# Fitting a minibinder to a Streptomyces RidA family protein

This site poses a problem of mixed chemistry: nonpolar side chains on strands and helices lie beside charged ones, and a binder must cover the former without stranding the latter away from water. The target is a RidA family protein from Streptomyces, and the binder has 67 residues. Every structure and effect described here is computed from a model of the interface, not measured.

Target sequence: MFREVAERGWSVTPSGGRVLTDLRPETSNTYADRLAEETTINGRGMTDYDLPAAPHERTPLLIRRCLAYVCACLRKAHEHFGDTQVKAYVSLSFADTEEALLTSNVTFCTPLPDVRPYIPDVEAVTDAAVAEITLEDCSAWA

Starting binder: MRKRLLRAMKIDSDILFYWREGNNLVGIIFSAKTGEPLLEREIKNASDEEHEEFAERVKEEWERRRR

Folding the sequences together gives this model.
């Protein structure tokens, strides 16, 4: 599932949004701006039935899945659009249940100079852990 | 009781995820490139000051190791 989405790659909406093709809705929706369109369409949960419940096993598997998916999508965006402007946002949170299982969501957007950033300061977010990942991060030098 | 806290800090291309478990602070740095854990640290019975300083102290240690 996650690998197939990354392999199918990207397309551009009528408003110019850069979106993952497999995540496009069948019907048109109205969005406040291009960033809202992109972050809504590209957003998805990263948990699946195959994750263990034990925190020590779950945390590294979930984070690895998120980073692998994010980097595969970012590589495809670079191949398709010819630039490195798309950024990924990985968020993690504990479920508000007695089990408090770790959950995650991922989305992508292309920053625009005249539009308010999706998350201006990821480190200031207090109700979830959020990391901004770029293609440079996925290719980290030695 | 304190609510669970979960935060992230990016260190170059690595990501520190840290959170509170009971009275303890736990943090793990992951490589964005490989998704592998690179460093894990814990403070048992962390004070409020240790809460505020934890991410920076782990970041400084990681930066020293990489040199």
């Amino acid at each position: 599932m996650f690998r197939e989405v990354a392999e199918r790659g990207w397309s551009v909406t009528p408003s110019g949004g850069r979106v993952l093709t497999d995540l496009r809705p069948e019907t048109s929706n109205t969005y406040a701006d291009r960033l809202a369109e992109e972050t809504t369409i590209n957003g998805r949960g990263m948990t699946d039935y195959d994750l263990p419940a034990a925190p020590h096993e779950r945390t590294p598997l979930l984070i690895r899945r998120c980073l692998a998916y994010v980097c595969a999508c970012l590589r495809k965006a670079h191949e398709h659009f010819g630039d490195t402007q798309v950024k990924a946002y990985v968020s993690l949170s504990f479920a508000d249940t007695e089990e408090a299982l770790l959950t995650s969501n991922v989305t992508f957007c292309t920053p625009l100079p005249d539009v308010r950033p999706y998350i201006p300061d990821v480190e200031a977010v207090t109700d979830a852990a959020v990391a901004e990942i770029t293609l440079e991060d996925c290719s980290a030098w030695a | 009781m304190r609510k669970r806290l979960l935060r992230a800090m990016k260190i170059d291309s690595d990501i520190l995820f840290y959170w509170r478990e009971g009275n303890n602070l736990v943090g793990i740095i992951f490589s964005a490139k490989t998704g592998e854990p690179l460093l894990e640290r814990e403070i048992k019975n962390a004070s409020d000051e240790e809460h505020e300083e934890f991410a920076e102290r782990v970041k400084e240690e990681w930066e020293r190791r990489r040199r």

Each trial mutates the parent sequence, meaning the best design so far. Residues belong to the binder unless marked as the target's.

## The first strand and neighboring positions

Q: How would K10V/S13Y change predicted engagement with the target?

A: It greatly weakens predicted engagement. In the parent, first-strand K10 hydrogen-bonds to the backbone of target E132 and forms a salt bridge with target D137, which loop residue S13 also hydrogen-bonds to. The variant cannot be placed reliably. Losing lysine's charge is a plausible cause, though the mutations are not separated.

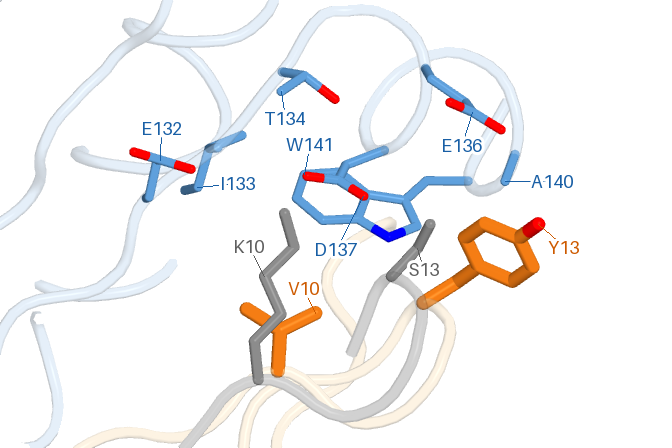
K10V/S13Y near target E132, E136 and D137, with old side chains gray, new ones orange and target residues blue. Only one of the repeated predictions is pictured each time, with dashes for its possible hydrogen bonds; the text follows the consensus of the predictions, so the two can differ.

Q: What does M9R/K10F do to modelled affinity?

A: It lowers modelled affinity sharply, leaving no dependable binding geometry. M9 only grazes target E123, whereas phenylalanine at position 10 cannot pair with target D137, which again suggests that the lysine matters.

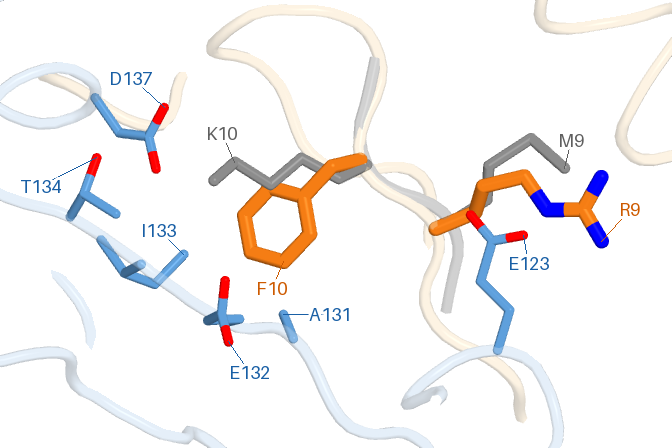
M9R/K10F overlaid on the parent's pose, near target E123, E132 and D137.

Q: Does A8V/M9F sacrifice predicted binding strength?

A: Yes, predicted strength drops. A8 rests on target A129; valine also reaches target V130 and A131, while F9 settles against target E123. However, second-strand I15 and F17 lose target A131 and A129, respectively. A bulkier first strand may hold its neighbor away.

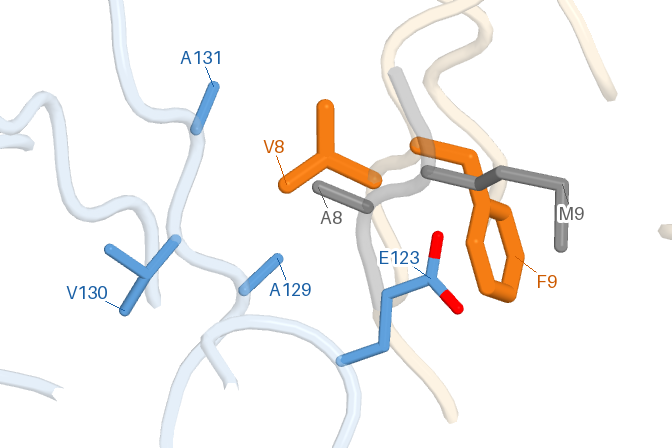
A8V/M9F near target E123, A129, V130 and A131.

Q: With W19Y/K33W, is the binder expected to hold on more firmly?

A: No, a looser hold is expected. On the second strand, Y19 keeps tryptophan's contact with target F94 and adds target T59. Loop residue W33 retains target C138, adds target S139 and A140, and makes a backbone hydrogen bond with target D137. Yet I15 and F17 again lose target A131 and A129, perhaps outweighing these gains.

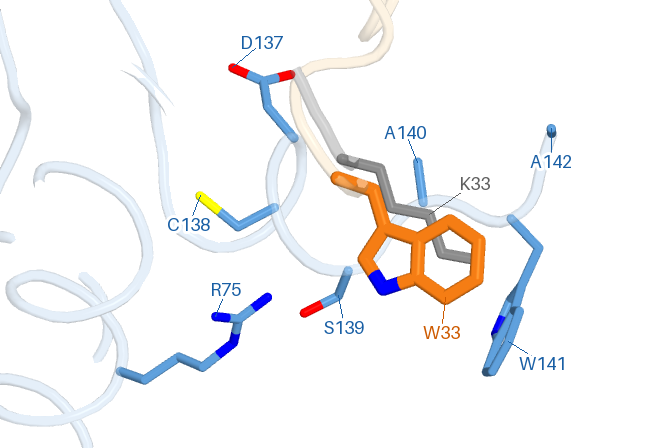
K33W near target D137, C138, S139 and A140.

Q: Is L6D/M9K predicted to bind more strongly or more weakly than the parent sequence?

A: More weakly, the prediction says. First-strand L6 nestles among target L92, S93, F94 and A129, but aspartate keeps only target F94. K9 gains a salt bridge with target E123, apparently too little to offset placing a charge against a largely nonpolar patch.

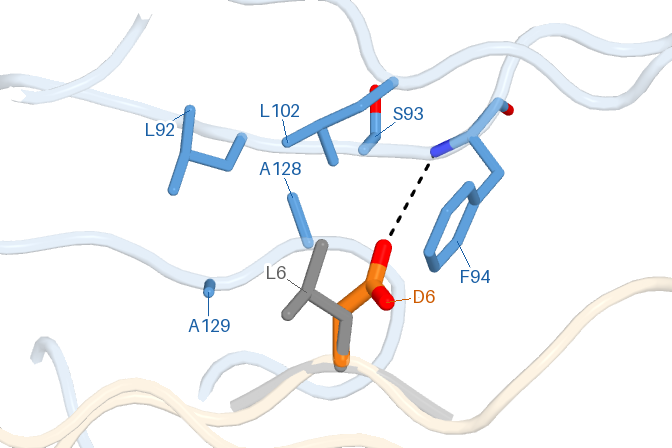
L6D near target L92, S93, F94 and A129.

## The face of the sheet

Q: What happens to computed affinity when L6F/F17N is introduced?

A: Computed affinity falls steeply, and the binder's placement becomes uncertain. The parent's F17 covers target I63, L92 and A129, sharing the last two with L6. Small, polar asparagine probably covers this surface poorly, and phenylalanine may crowd position 6.

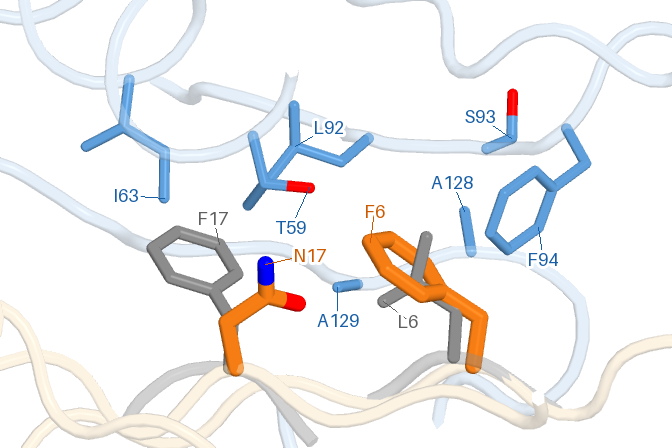
L6F/F17N near target I63, L92, F94 and A129.

Q: How would A8K/F30Y change predicted engagement?

A: Predicted engagement is much weaker, with no trustworthy arrangement to inspect. In the parent, A8 meets target A129, and third-strand F30 lies against target P60 and I63. Either lysine's long, charged side chain or tyrosine's hydroxyl could be costly to bury there.

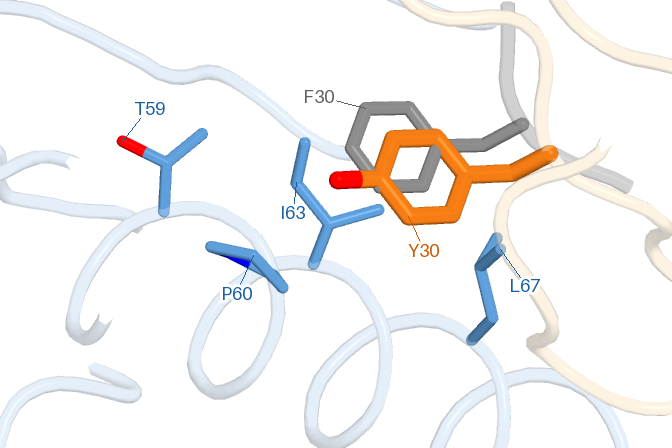
F30Y near target T59, P60, I63 and L67.

Q: What does E21Q/G35A do to modelled affinity?

A: It raises modelled affinity, and both mutations enter the parent sequence. Loop residue G35 only skims target R64 and L67, whereas alanine sits against target R64 and A68. Second-strand Q21 brushes target H56, where glutamate has no lasting contact. F30 gains target L67, although I15, F17 and W19 lose some packing. Alanine's methyl may fill a gap beside the target helix, but neither mutation is tested alone.

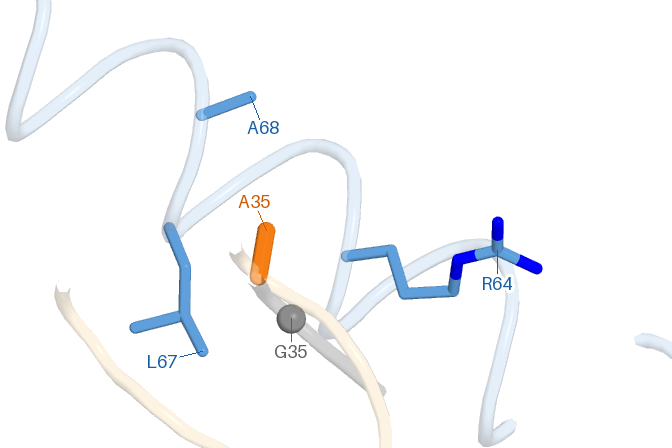
G35A near target R64, L67 and A68.

Q: Does L6V/I15V sacrifice predicted binding strength?

A: No, predicted strength improves, and both mutations are kept. V6 retains target L92 and F94 while exchanging target S93 and A129 for target L102 and A128. V15 has only glancing contact with target A131, which isoleucine rests on, and third-strand I28 gains target P60. The shorter side chains may let the sheet seat better.

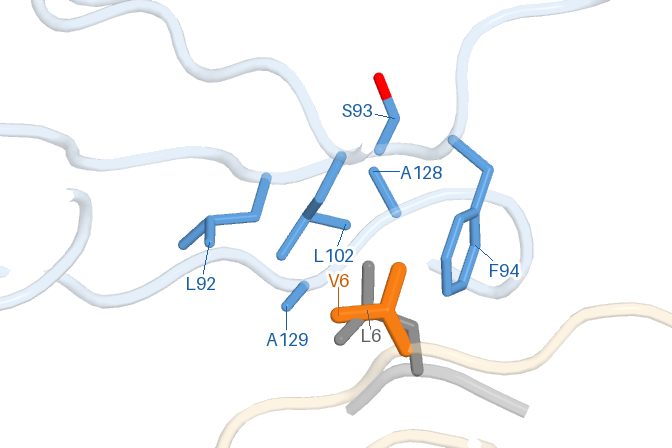
L6V near target L92, F94, L102 and A128.

## The loops facing the target's C-terminal region

Q: With K33V/P37V, is the binder expected to hold on more firmly?

A: No, the expected hold is far looser. K33 lies against target C138 and hydrogen-bonds to the backbone of target A140. Valine contacts both, plus target W141, but lacks that bond. Position 37 grazes target R64 either way. V6 shifts and I28 leaves target P60, so losing the bond or proline's rigidity may disturb the wider fit.

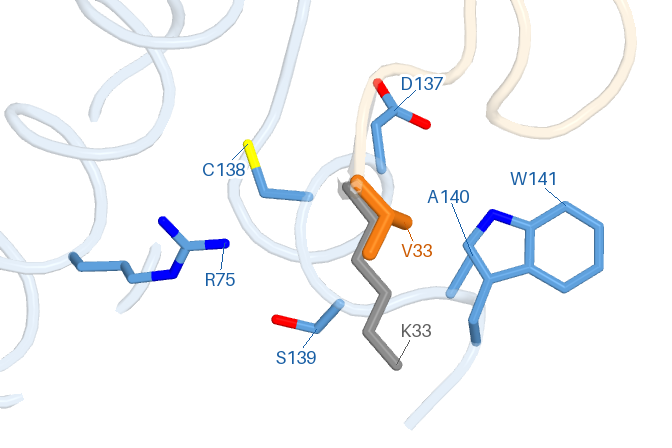
K33V near target C138, A140 and W141.

Q: Is F17Y/K33G predicted to be a stronger or weaker binder than the parent sequence?

A: It is predicted to be much weaker, without a reliable docked position. Tyrosine adds a hydroxyl where F17 meets nonpolar target I63, L92 and A129. Glycine removes the side chain lying on target C138 and may loosen the loop. Either could be responsible.

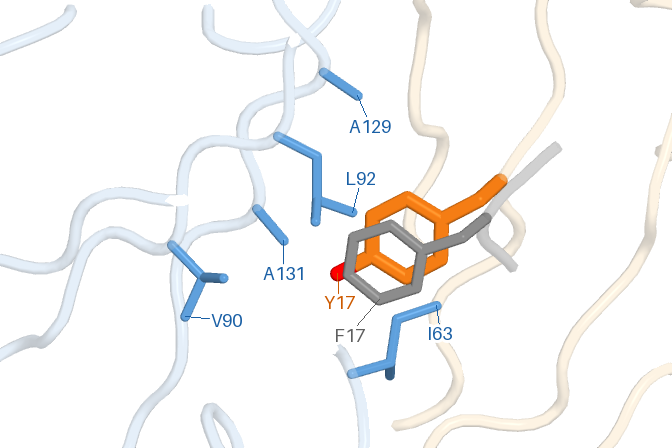
F17Y near target I63, L92 and A129.

Q: What happens to computed affinity when S13Y/I43L is introduced?

A: Computed affinity rises, and both mutations carry forward. S13 contacts target D137; tyrosine spreads over target E136 and D137, moving the hydrogen bond to the former. Fourth-strand position 43 has no consistent target contact before or after, though it could affect the fold. Tyrosine's acceptance here suggests that K10V drives the first trial's loss, although the parents differ.

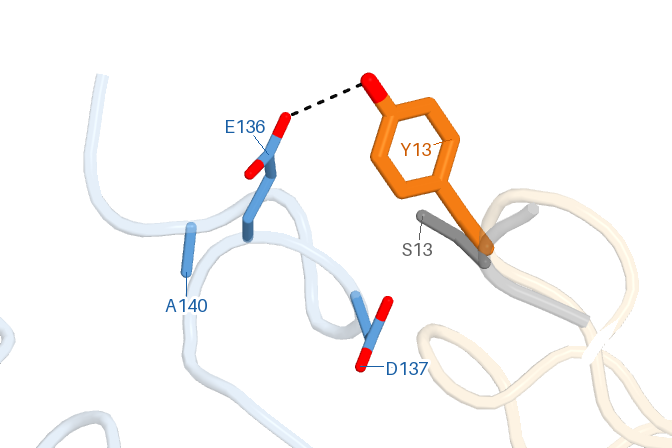
S13Y near target E136, D137 and A140.

Q: How would Y13R/A32G change predicted engagement?

A: It severely weakens predicted engagement, and no convincing complex emerges. Arginine might seem suited to acidic target E136 and D137, but it replaces the ring covering them, while glycine removes A32's methyl from target D137. Lost packing or added loop flexibility may outweigh any charge attraction.

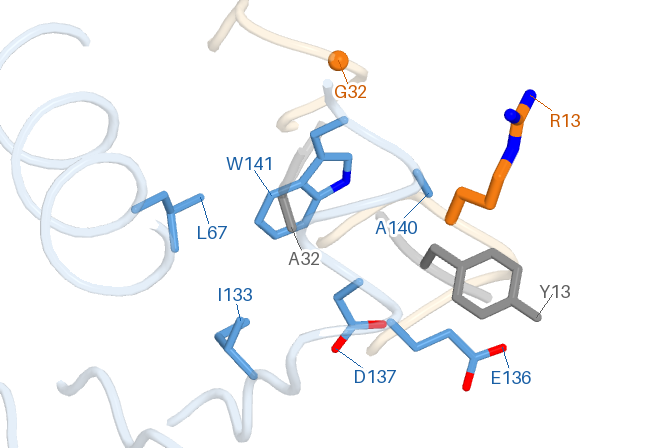
Y13R/A32G near target I133, E136 and D137.

## The strand edge and the target helix

Q: What does K10Q/I28Q do to modelled affinity?

A: It lowers modelled affinity. Q10 preserves the hydrogen bond to the backbone of target E132 but loses the salt bridge with target D137. Q28 scarcely reaches target P60, which isoleucine rests against. Glutamine seems an incomplete substitute for a charge, a nonpolar contact, or both.

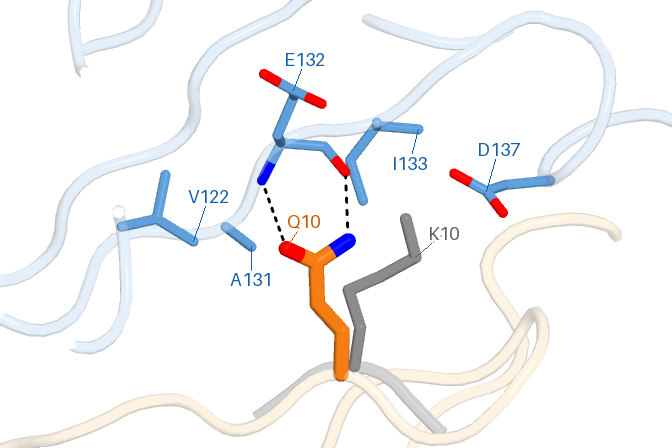
K10Q near target E132 and D137.

Q: Does A8W/Q21H sacrifice predicted binding strength?

A: Yes, predicted strength falls heavily, and the binding geometry is unresolved. Q21 only brushes target P55 and H56, while A8 sits directly on target A129. Crowding by tryptophan would fit the other losses involving larger residues at position 8, though each includes a second mutation.

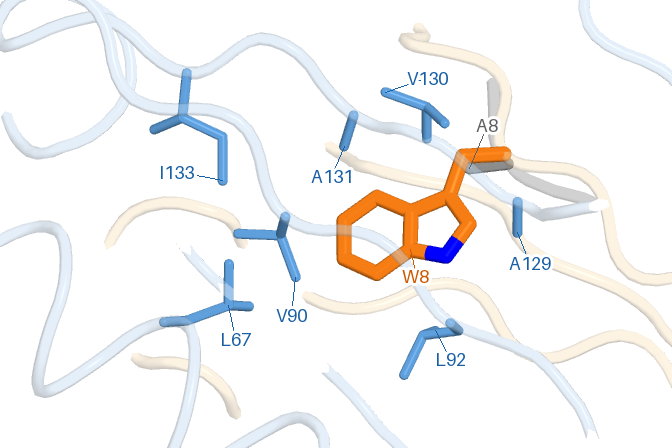
A8W near target V90, L92, A129 and A131.

Q: With V6L/A35F, is the binder expected to hold on more firmly?

A: No, a much looser hold is expected. Leucine regains target S93 but gives up valine's packing with target L102 and A128, and the backbone hydrogen bond V6 makes with target A129 in this parent. F35 adds target L67 and C71 but loses A35's backbone hydrogen bond to target R64. I28 and F30 lose target P60 and L67, respectively, suggesting that extra bulk props the surfaces apart.

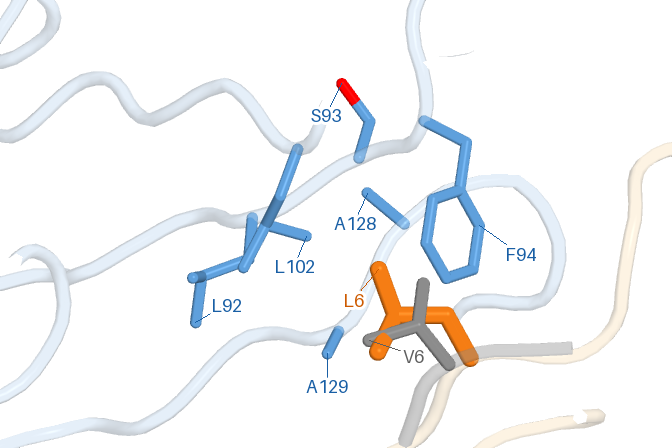
V6L near target L92, F94, L102, A128 and A129.

## The whole interface

The best design carries L6V/S13Y/I15V/E21Q/G35A/I43L. It is predicted to bind far better than the starting binder, and its interface is modelled with confidence.

Final binder: MRKRLVRAMKIDYDVLFYWRQGNNLVGIIFSAKTAEPLLERELKNASDEEHEEFAERVKEEWERRRR

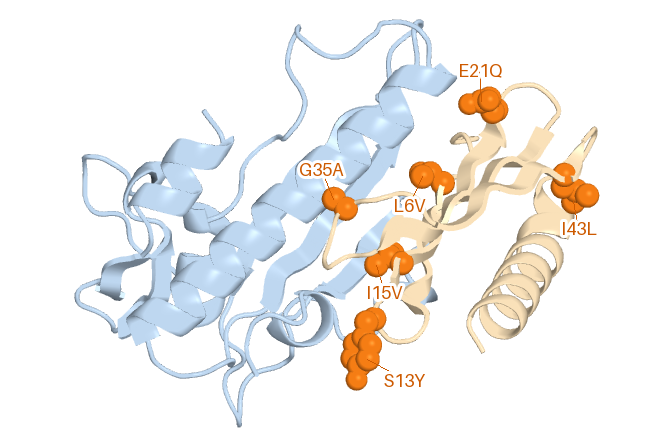
The final complex, with the target pale blue, the binder pale orange and side chains that differ from the start as orange spheres.

Because the mutations come in pairs, preferences at single positions remain inferences. The predictions favor compact nonpolar residues where the surfaces approach closely: V6 beside target L92 and F94, A8 on target A129, and A35 against target R64 and A68. They favor keeping F17, I28 and F30 as nonpolar cover for target P60, I63, L67 and L92, with W19 beside target F94.

Around this core, the predictions favor a positive K10 paired with target D137, an aromatic, hydrogen-bonding Y13 at target E136, and A32 and K33 along target D137 and C138. R4, R7 and E36 also contact the target but are untested. The predictions argue against extra bulk at positions 6, 8 and 35, polar groups in the nonpolar core, glycine at 32 or 33, and removing the charge at 10.